The target was a calcium-binding protein from Neisseria: QQGSEQNDYLYAYAEGSTLDGLGGNDTLNGDKGNDTLNGGSGNDTLNGNNGNDVLNGGEGNDNLNGNSGDDTLDGGIGNDYLIGGEGRDTYIFVKGHGRDTVSNYDSGSISIDNLLFENAESIHAIFSRSGNDLLVKAFGKDDQVTVQGYFYSENYRHAHFTFADKKLANNEIMNLVV

The starting binder was an antibody Fv, made of heavy and light variable domains: VH: QVQLQQSDAELVKPGASVKISCKASGYDITTYFIHWVKQKPEQGLEWIGYIDPDDNTAKYNEKFKGKATLTADKSSSTAYMQLNSLTSEDSAVYFCKMLPFDYWGQGTTLTVSS VL: DIVMTQSQKFMSTSLGNRVSVTCKASQNVDDYLAWFQQKPGQSPKTLIYSATKRNSGVPDRFTGSGSGTDFTLTINNVQSEDLAEYFCQQSVRNPTTFGGGTKLEIK

The site lay mostly on the target's loops. Numbering here runs sequentially along each chain, not by an antibody scheme, and binder residues are marked heavy or light.

Heavy Phe33 lay along target Thr162 and the stretch from Ala164 to Lys167, with heavy Tyr32, His35, Leu99 and Pro100 gathered around the same loop. Heavy Asp52, Asp55 and Thr57 converged on target Lys167. The light chain met the target around Val94, Lys95, Glu118 and Asn119.

All structures and outcomes here are model predictions, not experimental results. Each mutant was built on, and compared with, the best design so far, called the template.

The first mutant changed heavy tyrosine 32 to arginine, in CDR-H1. Against the template, it lost heavily on predicted affinity. The tyrosine had rested against target Asp165 and Lys166. Arginine could in principle pair with the aspartate, but it would also bring a positive charge near the lysine. The mutant could not be placed reliably on the target, so its contacts remained unknown.

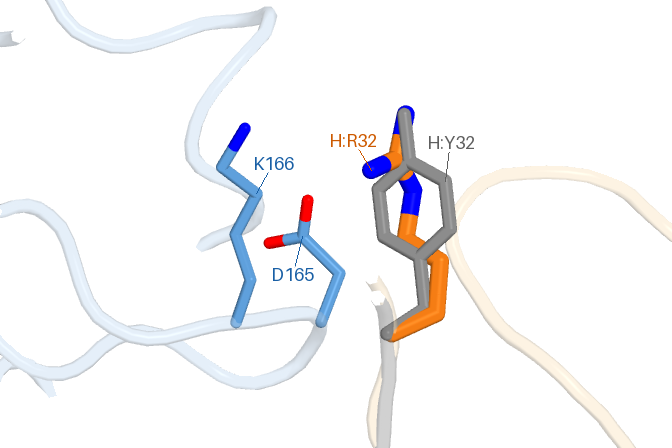
Heavy tyrosine 32 to arginine beside target Asp165 and Lys166, with the old side chain gray, the new one orange and target residues blue. Only one of the repeated predictions is pictured each time, with dashes for its possible hydrogen bonds; only those that persist from model to model count as bonds in the text.

Next came light arginine 93 to proline, in CDR-L3. This mutant was predicted to perform better than the template. The arginine had touched target Val94 and hydrogen-bonded to the Lys95 backbone, whereas proline only grazed Val94, Glu118 and Asn119.

The gains appeared next door. Light Ser91 settled against target Asn119, and light Val92 and Asn94 made backbone hydrogen bonds to target Asn119 and Glu118 respectively, although the valine let go of Lys95. Proline restricts the backbone, and may have held the loop in a shape that suited its neighbours. This mutant became the template.

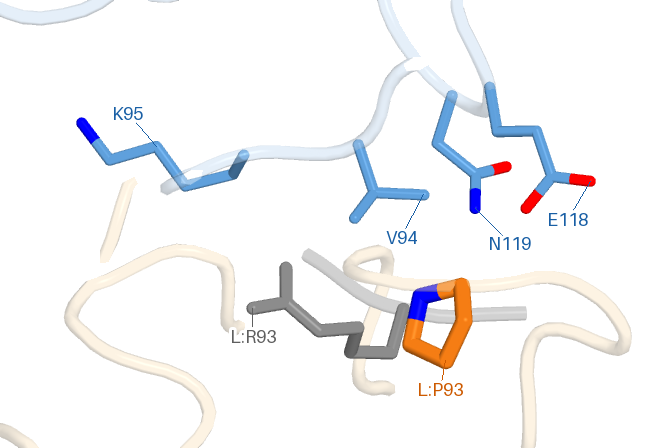
Light arginine 93 to proline, with target Val94, Lys95, Glu118 and Asn119.

A double mutant combined heavy tyrosine 32 to arginine with heavy leucine 99 to asparagine, in CDR-H3. Its modelled interaction was far weaker than the template's. The original pair had covered target Ala164, Asp165 and Lys166, and no trustworthy pose emerged for their replacements. The arginine had already been costly alone, so the asparagine's share could not be judged.

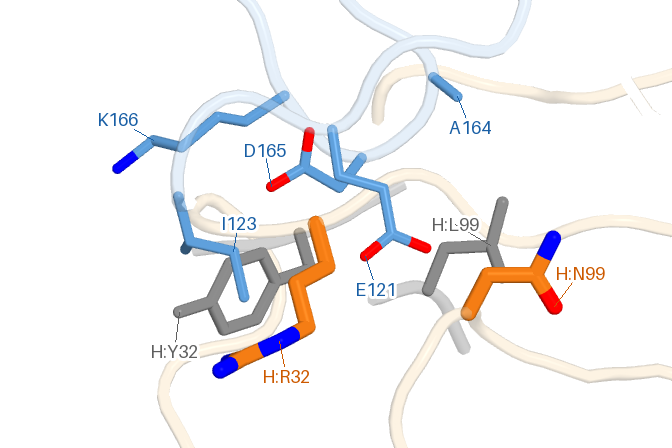
Heavy tyrosine 32 to arginine and leucine 99 to asparagine, overlaid on the template's pose, with target Glu121, Ile123, Ala164, Asp165 and Lys166.

Changing heavy tyrosine 32 to phenylalanine was likely a major setback. Only the hydroxyl was removed from the ring that had lain on target Asp165 and Lys166, yet the binding pose became uncertain. The ring's polar tip may have mattered, though the contacts showed no hydrogen bond to explain why.

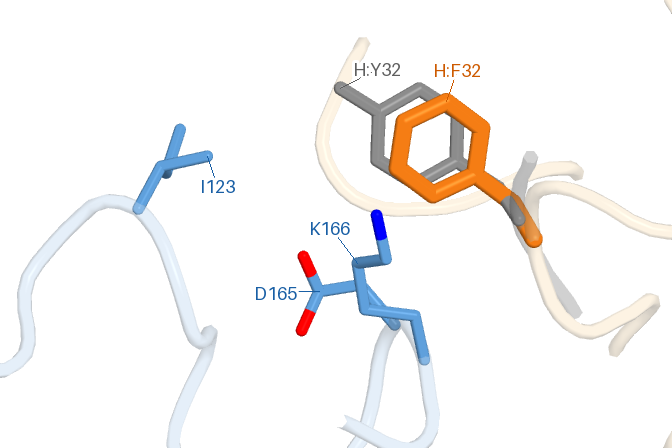
Heavy tyrosine 32 to phenylalanine, with target Ile123, Asp165 and Lys166.

Another mutant took heavy tyrosine 32 to histidine, and lost to the template on computed affinity. The smaller ring only brushed target Asp165 and Lys166, and heavy Thr57 lost its hydrogen bond to target Lys167. Looser packing at one point may have unsettled the hold further along that loop.

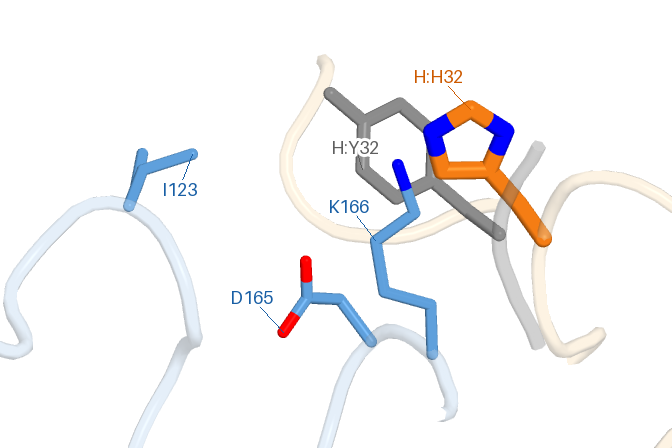
Heavy tyrosine 32 to histidine, with target Ile123, Asp165 and Lys166.

One position earlier, heavy threonine 31 to tyrosine performed far worse than the template in the prediction. Threonine had made only glancing contact with target Asp165 and Lys166, and the mutant had no dependable pose. A lightly engaged position can look like spare room, but this one may have been unable to take a large ring.

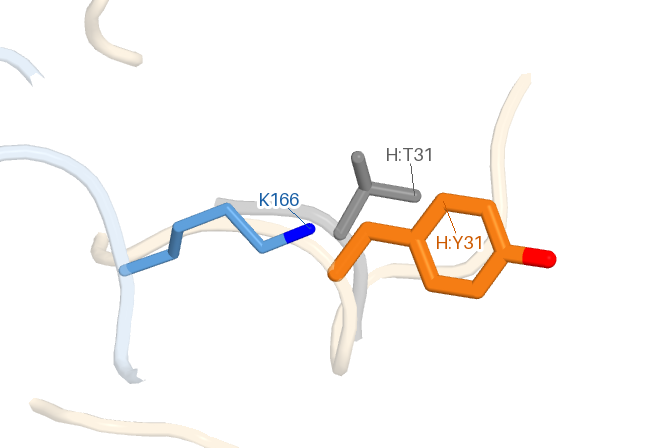
Heavy threonine 31 to tyrosine, beside target Lys166.

With heavy tyrosine 50 changed to histidine, in CDR-H2, the predicted interaction lost much of the template's strength. The tyrosine had scarcely reached target Leu116 and Thr162, and the mutant's placement was unresolved. Such faint contacts did not explain the loss, though the ring may have supported the antibody's own loops.

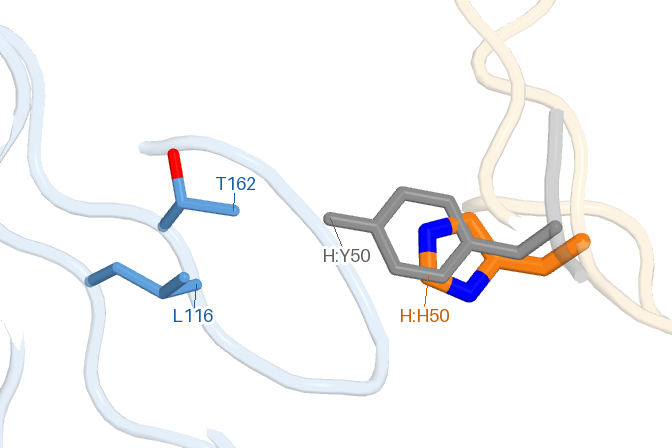
Heavy tyrosine 50 to histidine, with target Leu116 and Thr162.

Light tyrosine 32 to glycine, in CDR-L1, came together with light asparagine 94 to glutamate, in CDR-L3. The pair was likely a large improvement. Glycine gave up the tyrosine's packing against target Lys95 and Phe139. Glutamate kept the packing and backbone hydrogen bond with target Glu118, but dropped the asparagine's hydrogen bond to Asn119 and put a like charge near Glu118.

Those local changes did not explain the gain. Elsewhere, however, heavy Phe101 reached target Ile123 and light Val92 regained target Lys95, so perhaps the two chains seated more comfortably. Neither replacement was tested alone, and both passed into the new template.

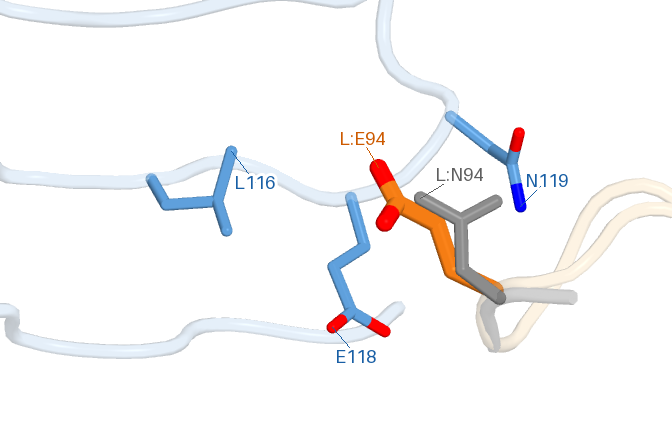
Light asparagine 94 to glutamate, with target Leu116, Glu118 and Asn119.

Light aspartate 30 to tryptophan, in CDR-L1, beat that template on predicted affinity. The aspartate had formed a salt bridge with target Lys95 in the starting design, but by now merely leaned against it. Tryptophan covered both Lys95 and Gly96 and hydrogen-bonded to the Lys95 backbone. A lysine offers a long hydrocarbon stem as well as a charge, which probably suited the broad ring. The replacement was carried forward.

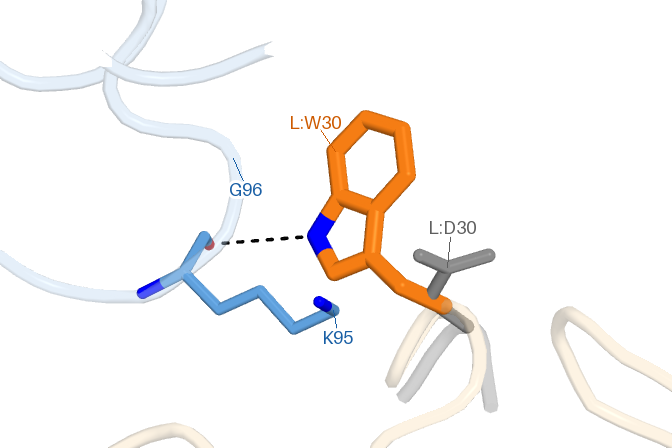
Light aspartate 30 to tryptophan, with target Lys95 and Gly96.

Heavy tyrosine 32 to glycine was predicted to perform worse than the updated template. Packing against target Asp165 and Lys166 dwindled to a faint touch on Asp165. With no side chain, glycine presumably left bare the surface that the ring had covered.

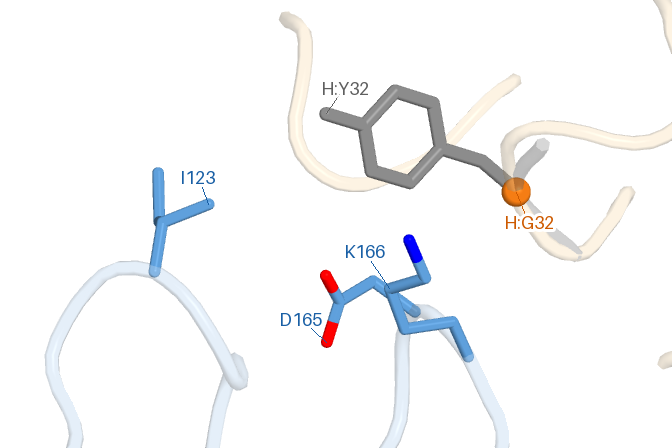
Heavy tyrosine 32 to glycine, with target Ile123, Asp165 and Lys166.

The next mutant paired heavy threonine 57 to alanine with heavy proline 100 to phenylalanine. Its computed interaction lost strength against the template. Alanine had no hydroxyl to keep the hydrogen bond to target Lys167. Proline had fitted against target Glu121, Ile123 and Asp165, but phenylalanine retained only Ile123, and heavy Leu99 slipped off Asp165 too. Either replacement could have been responsible, or both.

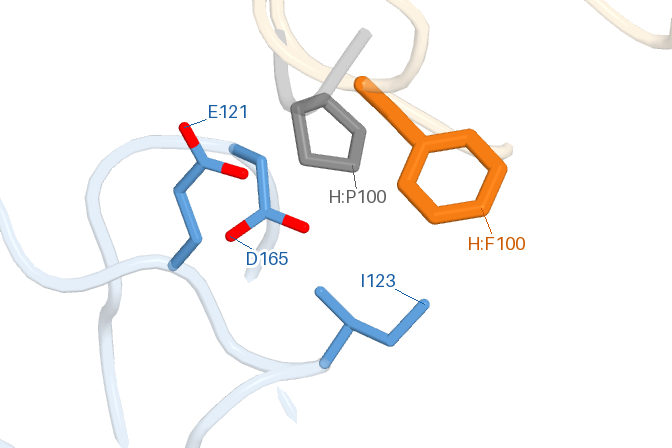
Heavy proline 100 to phenylalanine, with target Glu121, Ile123 and Asp165.

Heavy leucine 99 to glutamine was likely a severe setback. Leucine had nestled against target Ala164 and Asp165, whereas the mutant yielded no convincing arrangement on the target. Glutamine is similar in size but polar, which suggested that this spot preferred a hydrophobic side chain. The earlier double mutant with asparagine here was consistent with that reading.

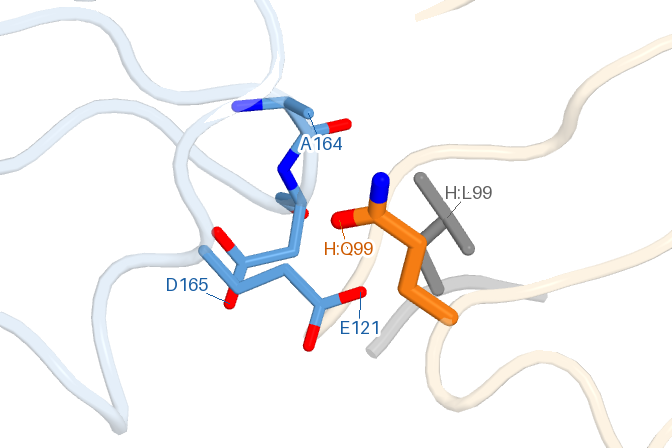
Heavy leucine 99 to glutamine, overlaid on the template's pose, with target Glu121, Ala164 and Asp165.

Heavy tyrosine 32 to leucine fell far behind the template on modelled affinity. Leucine kept the contact with target Asp165 but not Lys166, the antibody shifted, and heavy Pro100 came away from Asp165. A branched hydrophobic side chain apparently could not reproduce the fit of tyrosine.

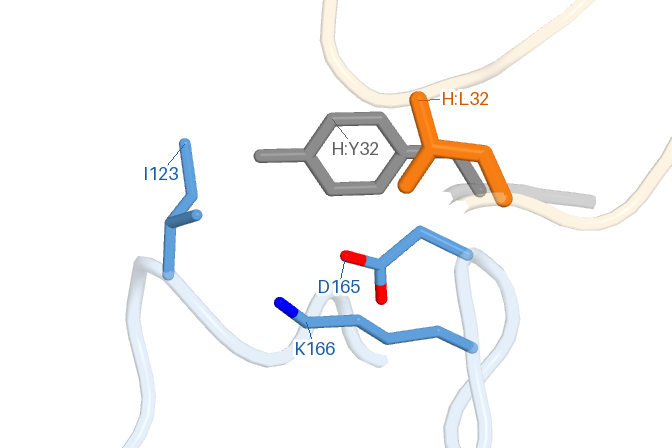
Heavy tyrosine 32 to leucine, with target Ile123, Asp165 and Lys166.

Heavy phenylalanine 33 to arginine was tried alongside light serine 91 to asparagine. This mutant was expected to perform far worse than the template. Arginine kept the backbone hydrogen bond with target Asp165 and added a bond to the Phe163 backbone. It still lay against Asp165 and Lys166, but lacked the ring's packing on Thr162, Ala164 and Lys167. Asparagine only skimmed target Glu118 and Asn119, where serine had sat against Asn119.

The pose also moved. Heavy Asp52 and Thr57 lost their bonds to target Lys167, and light Trp30 lost its hydrogen bond to target Lys95. Disruption across both chains probably outweighed the new bond, though it could not be pinned on either replacement.

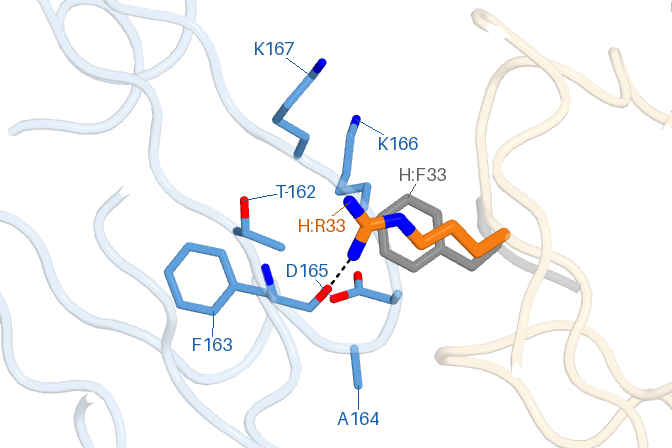
Heavy phenylalanine 33 to arginine, with target Thr162, Phe163, Ala164, Asp165, Lys166 and Lys167.

With heavy threonine 31 changed to serine, the predicted interaction kept roughly the template's strength. Both residues just grazed target Asp165 and Lys166, so threonine's extra methyl group seemed to contribute little. Taken with the tyrosine result here, this pointed to a preference for small side chains. The template kept its threonine.

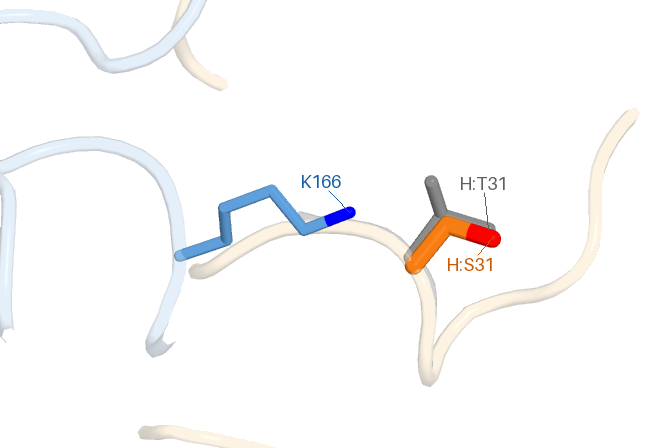
Heavy threonine 31 to serine, beside target Lys166.

Heavy proline 100 to tyrosine was likely a setback. Like phenylalanine before it, tyrosine held on to target Ile123 but gave up Glu121 and Asp165, and heavy Leu99 again lost contact with Asp165. Seeing the same pattern from a single replacement suggested that compact, rigid proline shaped CDR-H3 to this surface better than an aromatic ring did.

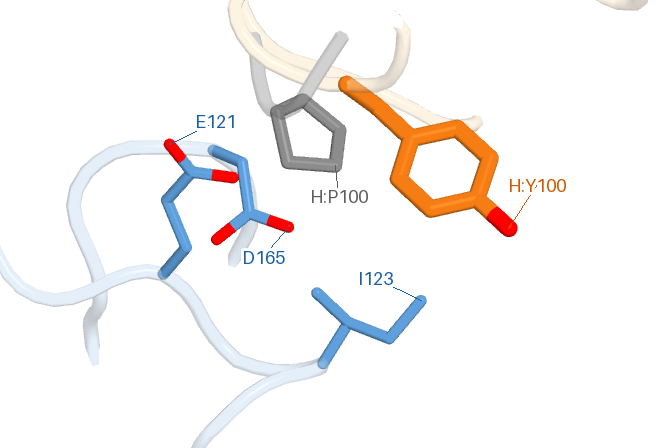
Heavy proline 100 to tyrosine, with target Glu121, Ile123 and Asp165.

Light aspartate 31 to tryptophan lost to the template by a wide margin on predicted affinity. The aspartate had formed a salt bridge with target Lys95. Tryptophan found no lasting contact, and neighbouring light Trp30 lost its hydrogen bond to that lysine's backbone. The lysine seemed better served by a ring and a negative charge than by adjacent rings.

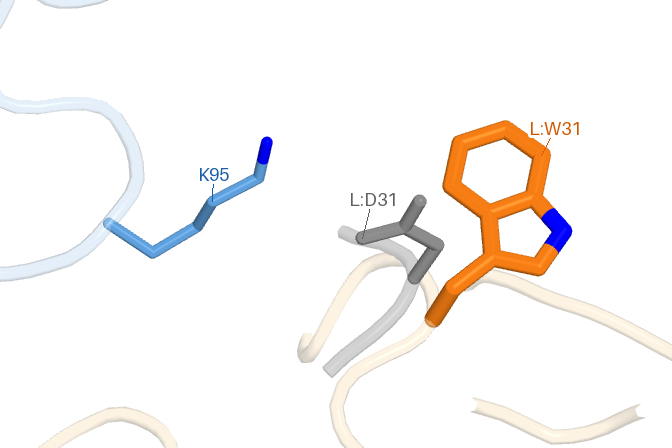
Light aspartate 31 to tryptophan, beside target Lys95.

The best design overall had this sequence: VH: QVQLQQSDAELVKPGASVKISCKASGYDITTYFIHWVKQKPEQGLEWIGYIDPDDNTAKYNEKFKGKATLTADKSSSTAYMQLNSLTSEDSAVYFCKMLPFDYWGQGTTLTVSS VL: DIVMTQSQKFMSTSLGNRVSVTCKASQNVWDGLAWFQQKPGQSPKTLIYSATKRNSGVPDRFTGSGSGTDFTLTINNVQSEDLAEYFCQQSVPEPTTFGGGTKLEIK

It carried four replacements, all in the light chain: aspartate 30 to tryptophan, tyrosine 32 to glycine, arginine 93 to proline and asparagine 94 to glutamate. It was predicted to bind far better than the starting antibody, and its interface was modelled with confidence.

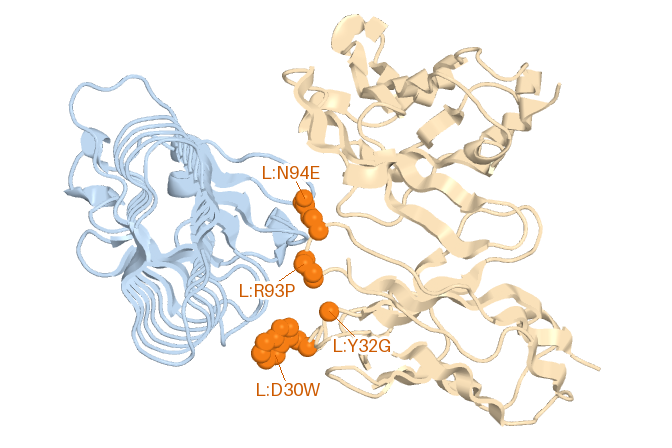
The whole final complex, with the target pale blue, the binder pale orange and side chains that differ from the start as orange spheres.

Around the target's Ala164 to Lys167 loop, the predictions favored keeping the heavy chain's original fit. That meant tyrosine specifically at heavy 32, the phenylalanine ring at 33, hydrophobic leucine at 99 and compact proline at 100, with a small residue at 31. In the best design, heavy His35 bonded to the target's Ala164 backbone and heavy Phe101 touched target Ile123, while the acids at heavy 52 and 55 and the hydroxyl at 57 held target Lys167.

On the light chain, the predictions favored a broad ring at 30 and an acid at 31 for target Lys95, and proline at 93 in a loop that made backbone hydrogen bonds with target Glu118 and Asn119. Light Gly32 and Glu94 were supported only as a pair. The changes to avoid were large aromatics at heavy 31, heavy 100 or light 31, a polar amide at heavy 99, histidine at heavy 50, and every tested substitute for heavy Tyr32, even one as close as phenylalanine.